Target, a bacterial DUF2190 family protein: MVLTENYDAEGKVGALILYKVAGGAHIYKGALVCLNGDGYAVGGSDTAGYKFIGVAYEEVDNSGGSDGEVSIRVLKTGSFLYPIESSQQSDLGASAYVKDDGEVALTTTNSILAGYICERPSASSVRVRIDNAVR

Starting nanobody, numbered sequentially along its chain: QVQLVESGGGLVQPGGSLRLSCVDSRSIISRYLMNWYRQAPGKERELVAALFRGGSTYYADSVKGRFTISRDNAKNTVYLQMRDLKPEDTAVYYCNLFFPGSTELLPWGQGTQVTVSS

Modelled complex:
């Protein structure tokens, strides 16, 4: 359908979004968060079919629950510090990929983009801006 | 608030050894990147060693082969074993843990002084 008049769509601020958590998952504050193949939030990992959705605003423990029994708020914007096993100054601007729920890498098997490197505090850490990677 | 307490520094002769300890009040060291930094007078603080939660390590070139980072999860302690110490290793040593997804680095503690002199 093509609009023929103005439409006042109901909007919400998109910086912090609620997602249902997979059964068995325990997601820690600050974790890289993915959706699994069934559309539930899990701690990030280098897993085929996972989609990066942002950074956990809070800790949520669904380790004893079923799919969707609890939900988690996920940050969809910003830049966050993550461990990286090796970085150089020339890595500024490079893609960072989800290695696990608390670490990024410059290369991974499944290439789940977490964002772009915008700061290098040390050889073992980077700041990752997630705005253009979150789904 | 996580607090880390460094200890084990002291005065040692060149070629000597020390083991630094970093004790975690919240029992969370197994989940995070653990770092040792050092700062000599008039110099910037530098990363010396890192222990990733998966067990891989990083060492600064100046200490490779001489320093070993490790942890004992049962004791909530991270160690820096320093061997073949040299006068240029003289510094205040700080441990720090890295919270993934934080927007700022943690504040530094008091540190532990290592002095290597003949």
């Amino acid at each position: 359908m093509v609009l023929t008049e103005n439409y006042d769509a109901e909007g919400k601020v998109g910086a912090l979004i609620l997602y249902k958590v997979a059964g068995g998952a325990h997601i820690y504050k600050g974790a890289l968060v993915c959706l699994n193949g069934d559309g539930y939030a899990v701690g990030g990992s280098d897993t085929a079919g996972y989609k990066f959705i942002g950074v956990a605003y809070e800790e949520v423990d669904n380790s004893g629950g079923s799919d969707g029994e609890v939900s988690i708020r996920v940050l969809k914007t910003g830049s966050f510090l993550y461990p990286i096993e090796s970085s150089q100054q020339s890595d500024l601007g490079a893609s960072a990929y989800v290695k696990d729920d608390g670490e990024v890498a410059l290369t991974t098997t499944n290439s789940i983009l977490a964002g772009y490197i915008c700061e290098r505090p040390s050889a073992s850490s980077v700041r990752v801006r997630i705005d253009n990677a979150v789904r | 608030q996580v607090q880390l307490v460094e200890s084990g520094g002291g005065l040692v002769q060149p070629g000597g050894s020390l083991r630094l300890s970093c004790v975690d009040s919240r029992s969370i060291i197994s989940r995070y990147l653990m770092n040792w930094y050092r700062q000599a007078p008039g110099k910037e603080r530098e990363l010396v060693a890192a222990l990733f939660r998966g067990g891989s390590t990083y060492y600064a070139d100046s200490v490779k082969g001489r320093f070993t980072i490790s942890r004992d999860n049962a004791k909530n302690t991270v160690y820096l074993q320093m061997r073949d110490l040299k006068p240029e290793d003289t510094a205040v040593y700080y441990c720090n843990l890295f919270f993934p997804g934080s927007t700022e680095l943690l504040p530094w503690g008091q540190g532990t002084q290592v002095t290597v002199s003949s």

All structures and binding effects here were predicted by computer, and none was measured.

## Mutant 1: positions 99 and 102

Phe99→Asp and Ser102→Ala, both in the binder's CDR3, lowered computed binding. Residue 99 only grazed target Leu81 before and after, and residue 102 kept its backbone hydrogen bond to Leu81. These contacts did not explain the drop. The starting design remained the baseline, the best design so far.

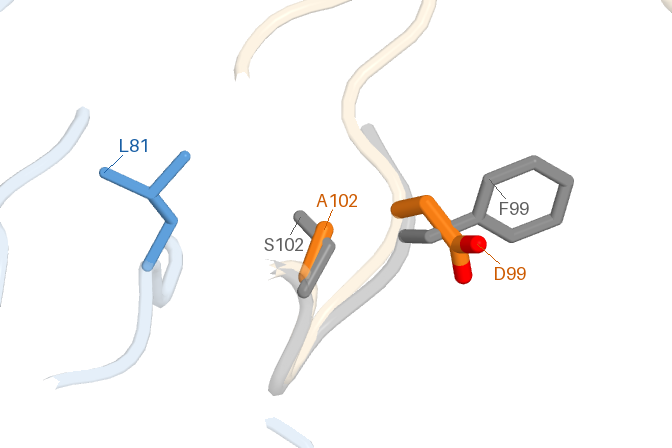
Phe99→Asp and Ser102→Ala near target Leu81, with old side chains gray, new ones orange and target residues blue. Here and below, any dashes link polar atoms that lie close in one sampled model; the description keeps to bonds found in a majority of the models.

## Mutant 2: position 58

With Tyr58→Leu in CDR2, computed binding went up. Tyrosine had rested against target Ala123, whereas leucine reached Ser124 as well, although binder Phe52 lost contact with target Glu103. A compact, branched side chain may have fitted this loop of small residues better. The mutant became the baseline.

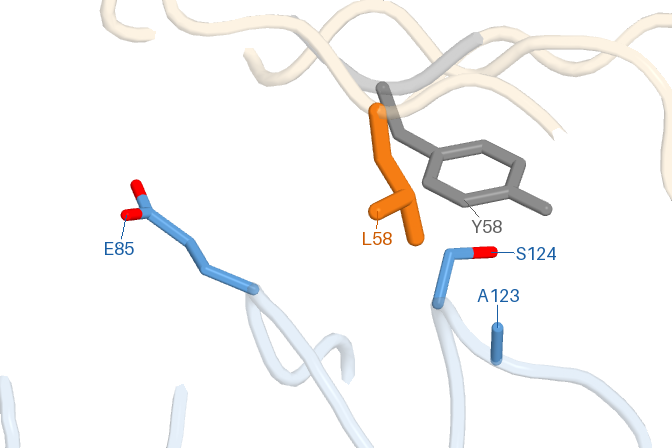
Tyr58→Leu with target Glu85, Ala123 and Ser124.

## Mutant 3: position 50

Ala50→Tyr in CDR2 sent computed binding sharply down. Alanine had just brushed target Ser124, and the mutant could not be placed reliably on the target. There was probably too little room for an aromatic ring.

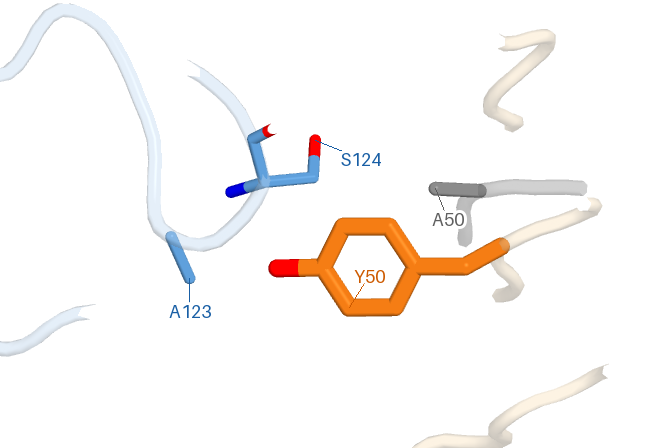
Ala50→Tyr with target Ala123 and Ser124.

## Mutant 4: position 101

Computed binding fell steeply with Gly101→Glu in CDR3, and the binding geometry became uncertain. Glycine had formed a backbone hydrogen bond with target Leu81, in a strand. Having no side chain, it can adopt unusual backbone angles and approach closely, either of which this pairing may have required.

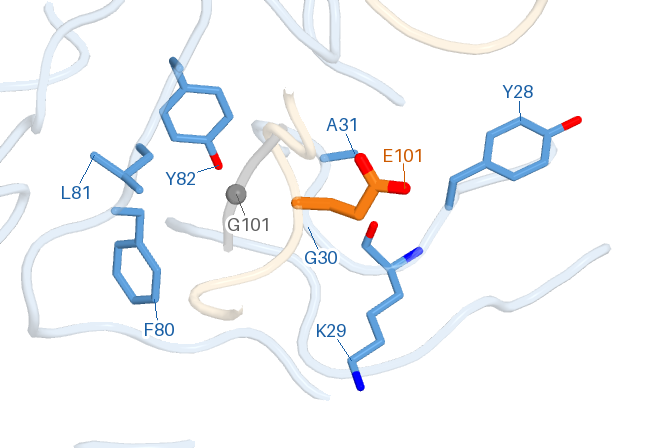
Gly101→Glu, overlaid on the baseline pose, with target Lys29, Gly30 and Phe80 to Tyr82.

## Mutant 5: position 33

Leu33→Lys in CDR1 caused a large fall in computed binding. Leucine had lain against target Pro83 and Ser124, but no dependable complex emerged with lysine. Neither target residue offered an opposite charge, so burying lysine there was probably costly.

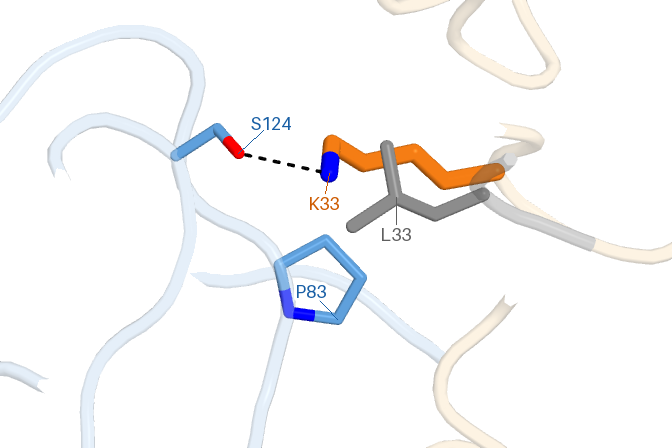
Leu33→Lys with target Pro83 and Ser124.

## Mutant 6: positions 52 and 98

Pairing Phe52→Met in CDR2 with Phe98→Tyr in CDR3 took computed binding far down, leaving the pose unresolved. Binder Phe52 had covered target Pro83 to Glu85 and Ser124, while Phe98 met target Leu81 to Pro83 and Ser125. Losing one flat ring or burying a hydroxyl on the other could have been responsible.

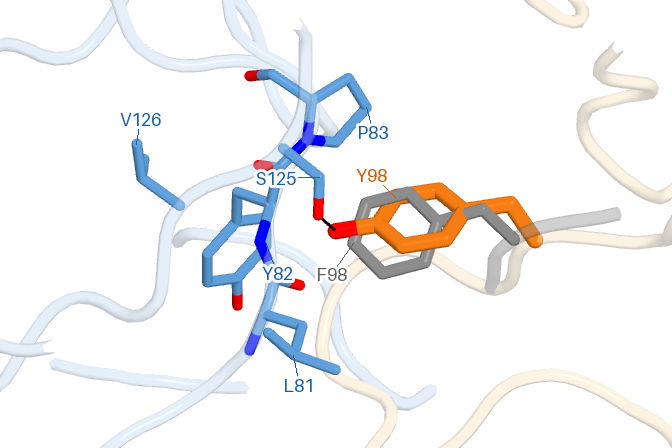
Phe98→Tyr with target Leu81, Tyr82, Pro83, Ser125 and Val126.

## Mutant 7: position 50

After Ala50→Asn, computed binding dropped heavily. Alanine's light touch on target Ser124 gave way to an uncertain pose. Since both a modest amide and a large ring had fared badly, the site seemed to need a very small residue.

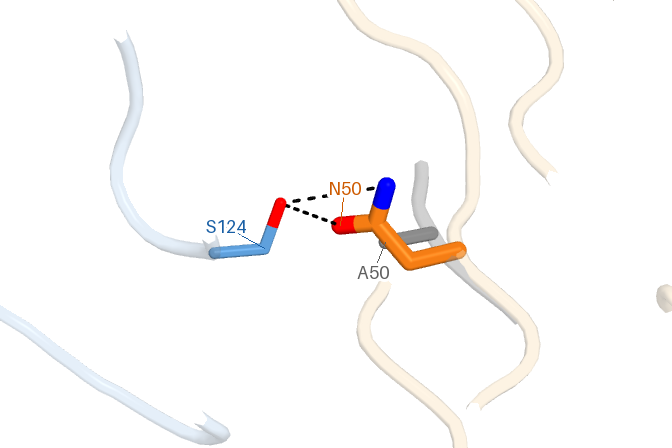
Ala50→Asn with target Ser124.

## Mutant 8: positions 100 and 101

Pro100→Gln with Gly101→Phe greatly reduced computed binding, and no reliable placement was found. Binder Pro100 had nestled against target Tyr82, Pro83 and Gly102, and its rigidity may have positioned Gly101 for backbone pairing with target Leu81. Either edit could have disturbed that arrangement.

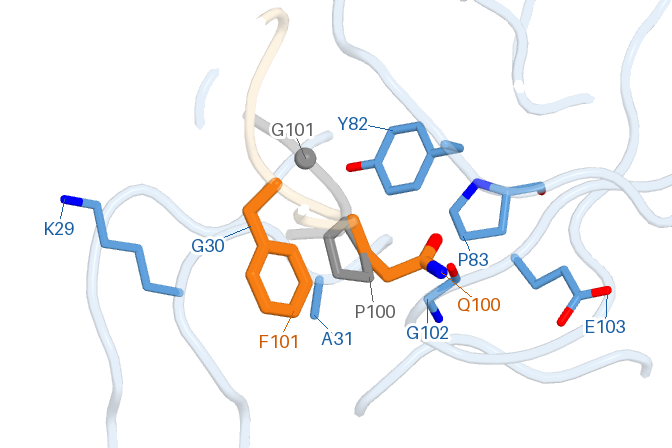
Pro100→Gln and Gly101→Phe, overlaid on the baseline pose, with target Gly30, Tyr82, Pro83 and Gly102.

## Mutant 9: positions 33, 99 and 104

Leu33→Met, Phe99→Leu and Glu104→Gln together raised computed binding. Methionine kept leucine's contacts with target Pro83 and Ser124 and, unlike lysine, was uncharged. CDR3 residues 99 and 104 still only skimmed target Leu81. The unchanged contacts could not assign the gain to any edit, and all three entered the baseline.

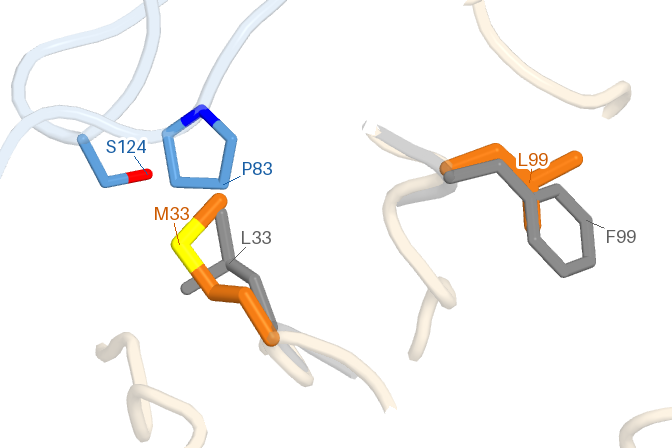
Leu33→Met and Phe99→Leu, with target Pro83 and Ser124.

## Mutant 10: positions 56, 100 and 102

Computed binding went far down with Ser56→Thr, Pro100→Ile and Ser102→Asp, and the complex could not be modelled with confidence. In the baseline, Ser56 in CDR2 hydrogen-bonded to target Glu85, Pro100 sat against target Tyr82, Pro83 and Gly102, and Ser102 paired with the backbone of target Leu81. With several anchors altered, the cause stayed open.

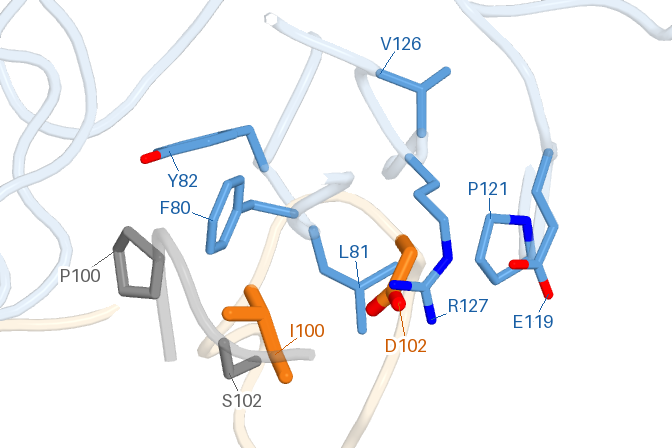
Pro100→Ile and Ser102→Asp, overlaid on the baseline pose, with target Phe80, Leu81, Tyr82 and Arg127.

## Mutant 11: positions 98 and 105

The CDR3 edits Phe98→Leu and Leu105→Pro increased computed binding. Leucine held on to target Leu81, Tyr82 and Pro83 but gave up Ser125, while proline preserved the contact with Leu81. A closer hydrophobic fit or a stiffer loop might have helped, since neither residue gained a partner. Both edits were carried forward.

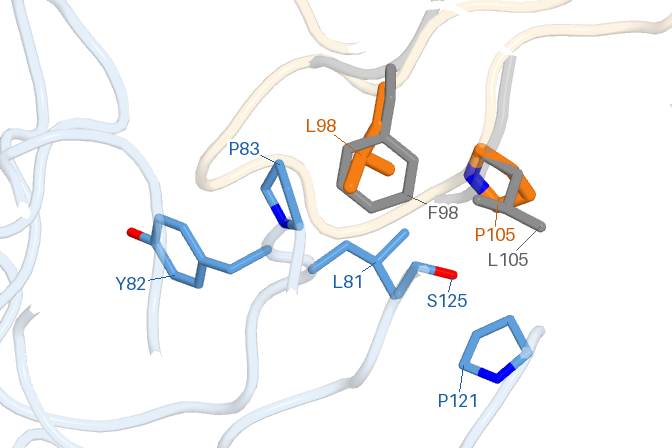
Phe98→Leu and Leu105→Pro with target Leu81, Tyr82, Pro83 and Ser125.

## Mutant 12: positions 56 and 101

Ser56→Gln plus Gly101→Lys brought a steep decline in computed binding, with no trustworthy pose. The original residues had hydrogen-bonded to target Glu85 and Leu81, respectively. Acidic, aromatic and basic replacements for Gly101 had now all accompanied large losses, suggesting a need for glycine, though only glutamate was tested alone.

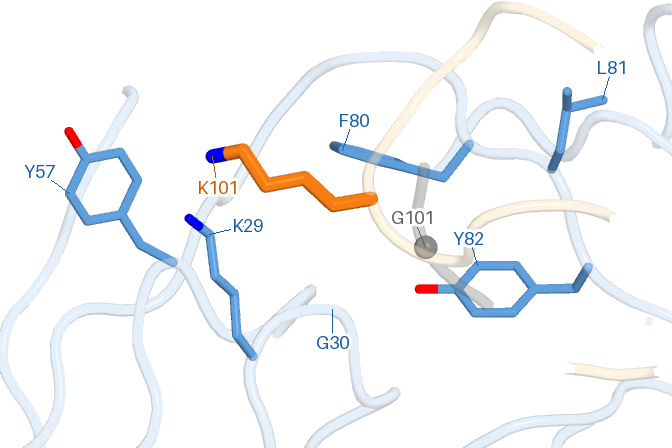
Gly101→Lys with target Lys29, Gly30 and Phe80 to Tyr82.

## Mutant 13: positions 33, 104 and 105

Under Met33→Pro, Gln104→Glu and Pro105→Gly, computed binding went down. Residue 33 kept target Pro83 but lost Ser124, residue 105 largely withdrew from target Leu81, and residue 104 remained marginal. The binder's framework Leu47 also lost target Ser122. Thinner packing plausibly contributed to the decline.

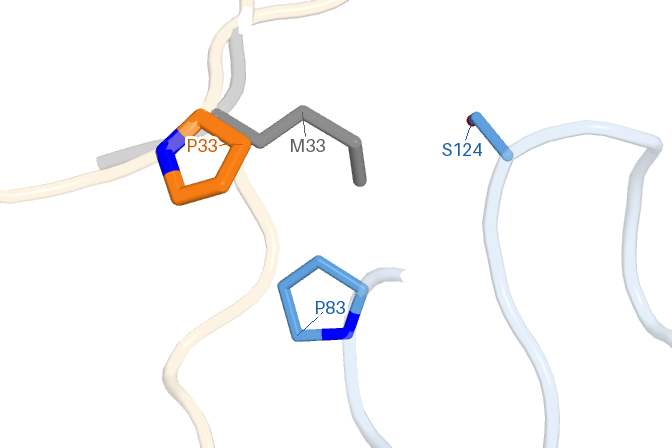
Met33→Pro with target Pro83 and Ser124.

## Mutant 14: positions 35, 52 and 56

Combining Asn35→Ser, Phe52→Tyr and Ser56→Arg decreased computed binding. Tyrosine added hydrogen bonds to the backbone of target Ile84 and Glu85 and reached Glu103, but left Ser124. Arginine traded the hydrogen bond to Glu85 for a salt bridge with target Glu103, close to the like-charged target Lys99.

In CDR1, the shorter serine lost asparagine's hydrogen bond to target Ser124, and binder Leu47 parted from target Ser122. The new polar contacts apparently did not repay these costs.

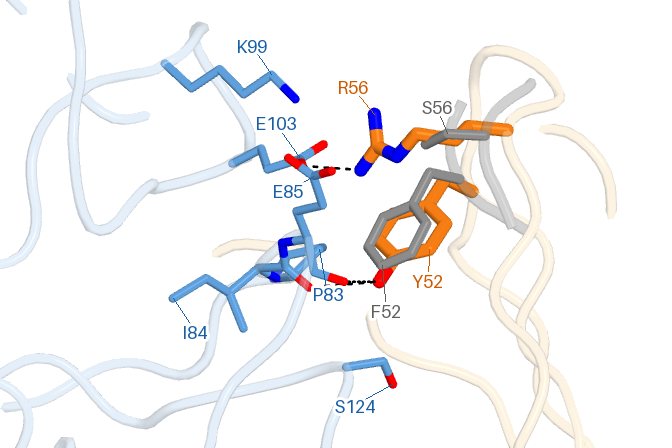
Phe52→Tyr and Ser56→Arg with target Ile84, Glu85, Lys99, Glu103 and Ser124.

## Mutant 15: positions 52 and 56

Phe52→Met with Ser56→Lys cut computed binding severely. Methionine kept target Pro83 and Glu85 and gained Glu103, but lost Ile84 and Ser124. Lysine replaced serine's hydrogen bond with a salt bridge to Glu85, and binder Leu47 again lost target Ser122. Salt bridges must offset the cost of shedding water, and this one may have been worth less than the lost packing.

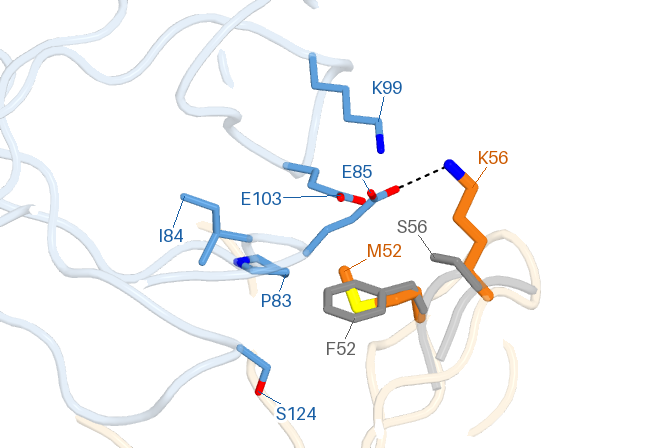
Phe52→Met and Ser56→Lys with target Pro83, Ile84, Glu85, Glu103 and Ser124.

## Mutant 16: positions 56, 100 and 102

A large drop in computed binding followed Ser56→Thr, Pro100→Ile and Ser102→Arg. Threonine lost the hydrogen bond to target Glu85, isoleucine added target Gly30 to proline's contacts, and arginine kept the backbone bond to target Leu81. The missing hydrogen bond or the loss of proline's rigidity may have mattered, but no edit was isolated.

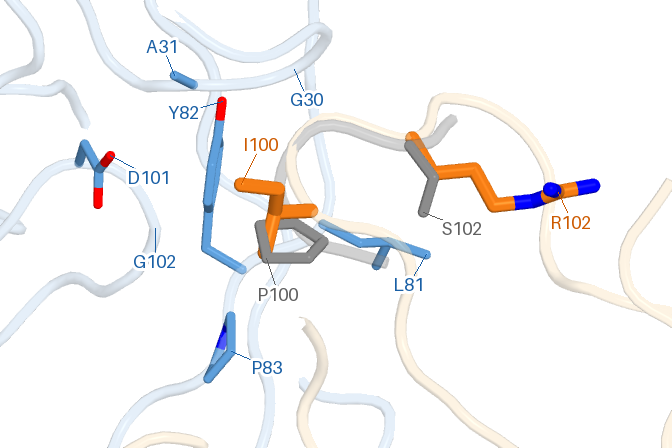
Pro100→Ile and Ser102→Arg with target Gly30, Leu81, Tyr82, Pro83 and Gly102.

## The final design and the target's preferences

Mutant 11 was the best overall, carrying Leu33→Met, Tyr58→Leu, Phe98→Leu, Phe99→Leu, Glu104→Gln and Leu105→Pro. Its computed binding was far above that of the starting design, and its interface was predicted with confidence.

Final sequence: QVQLVESGGGLVQPGGSLRLSCVDSRSIISRYMMNWYRQAPGKERELVAALFRGGSTLYADSVKGRFTISRDNAKNTVYLQMRDLKPEDTAVYYCNLLLPGSTQPLPWGQGTQVTVSS

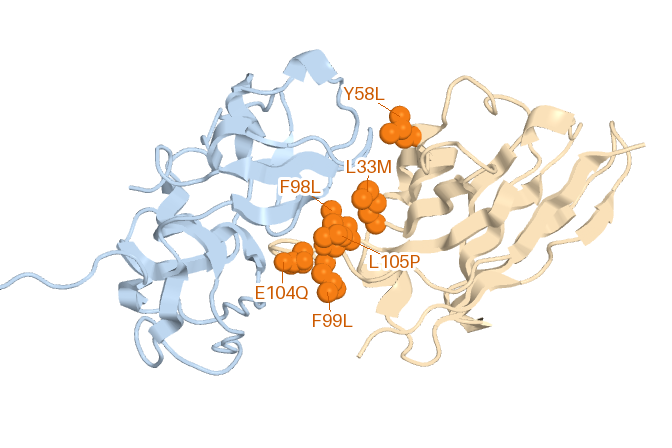
The final complex, with the target pale blue, the binder pale orange and side chains that differ from the start as orange spheres.

The predictions favored nonpolar cover for target Leu81 to Pro83, supplied by binder Met33, Leu98, Pro100 and Pro105, with aromatic Phe52 extending over target Ile84 and Glu85. Binder Gly101 and Ser102 paired with the backbone of target Leu81, and glycine appeared especially hard to replace.

At the target's Ser122 to Ser124 loop, the favored design packed with binder Leu47 and Leu58, hydrogen-bonded through Asn35 and Tyr37, and kept Ala50 small. Elsewhere, binder Ser56 hydrogen-bonded to target Glu85. Binder Arg53 formed salt bridges with target Asp100 and Asp101, and binder Thr103 met target Phe80 and Arg127, though neither position was varied.

The predictions argued against enlarging binder positions 50 or 101 and against lysine at 33. They also disfavored every combination that replaced Phe52, Ser56 or Pro100, even those that gained a salt bridge.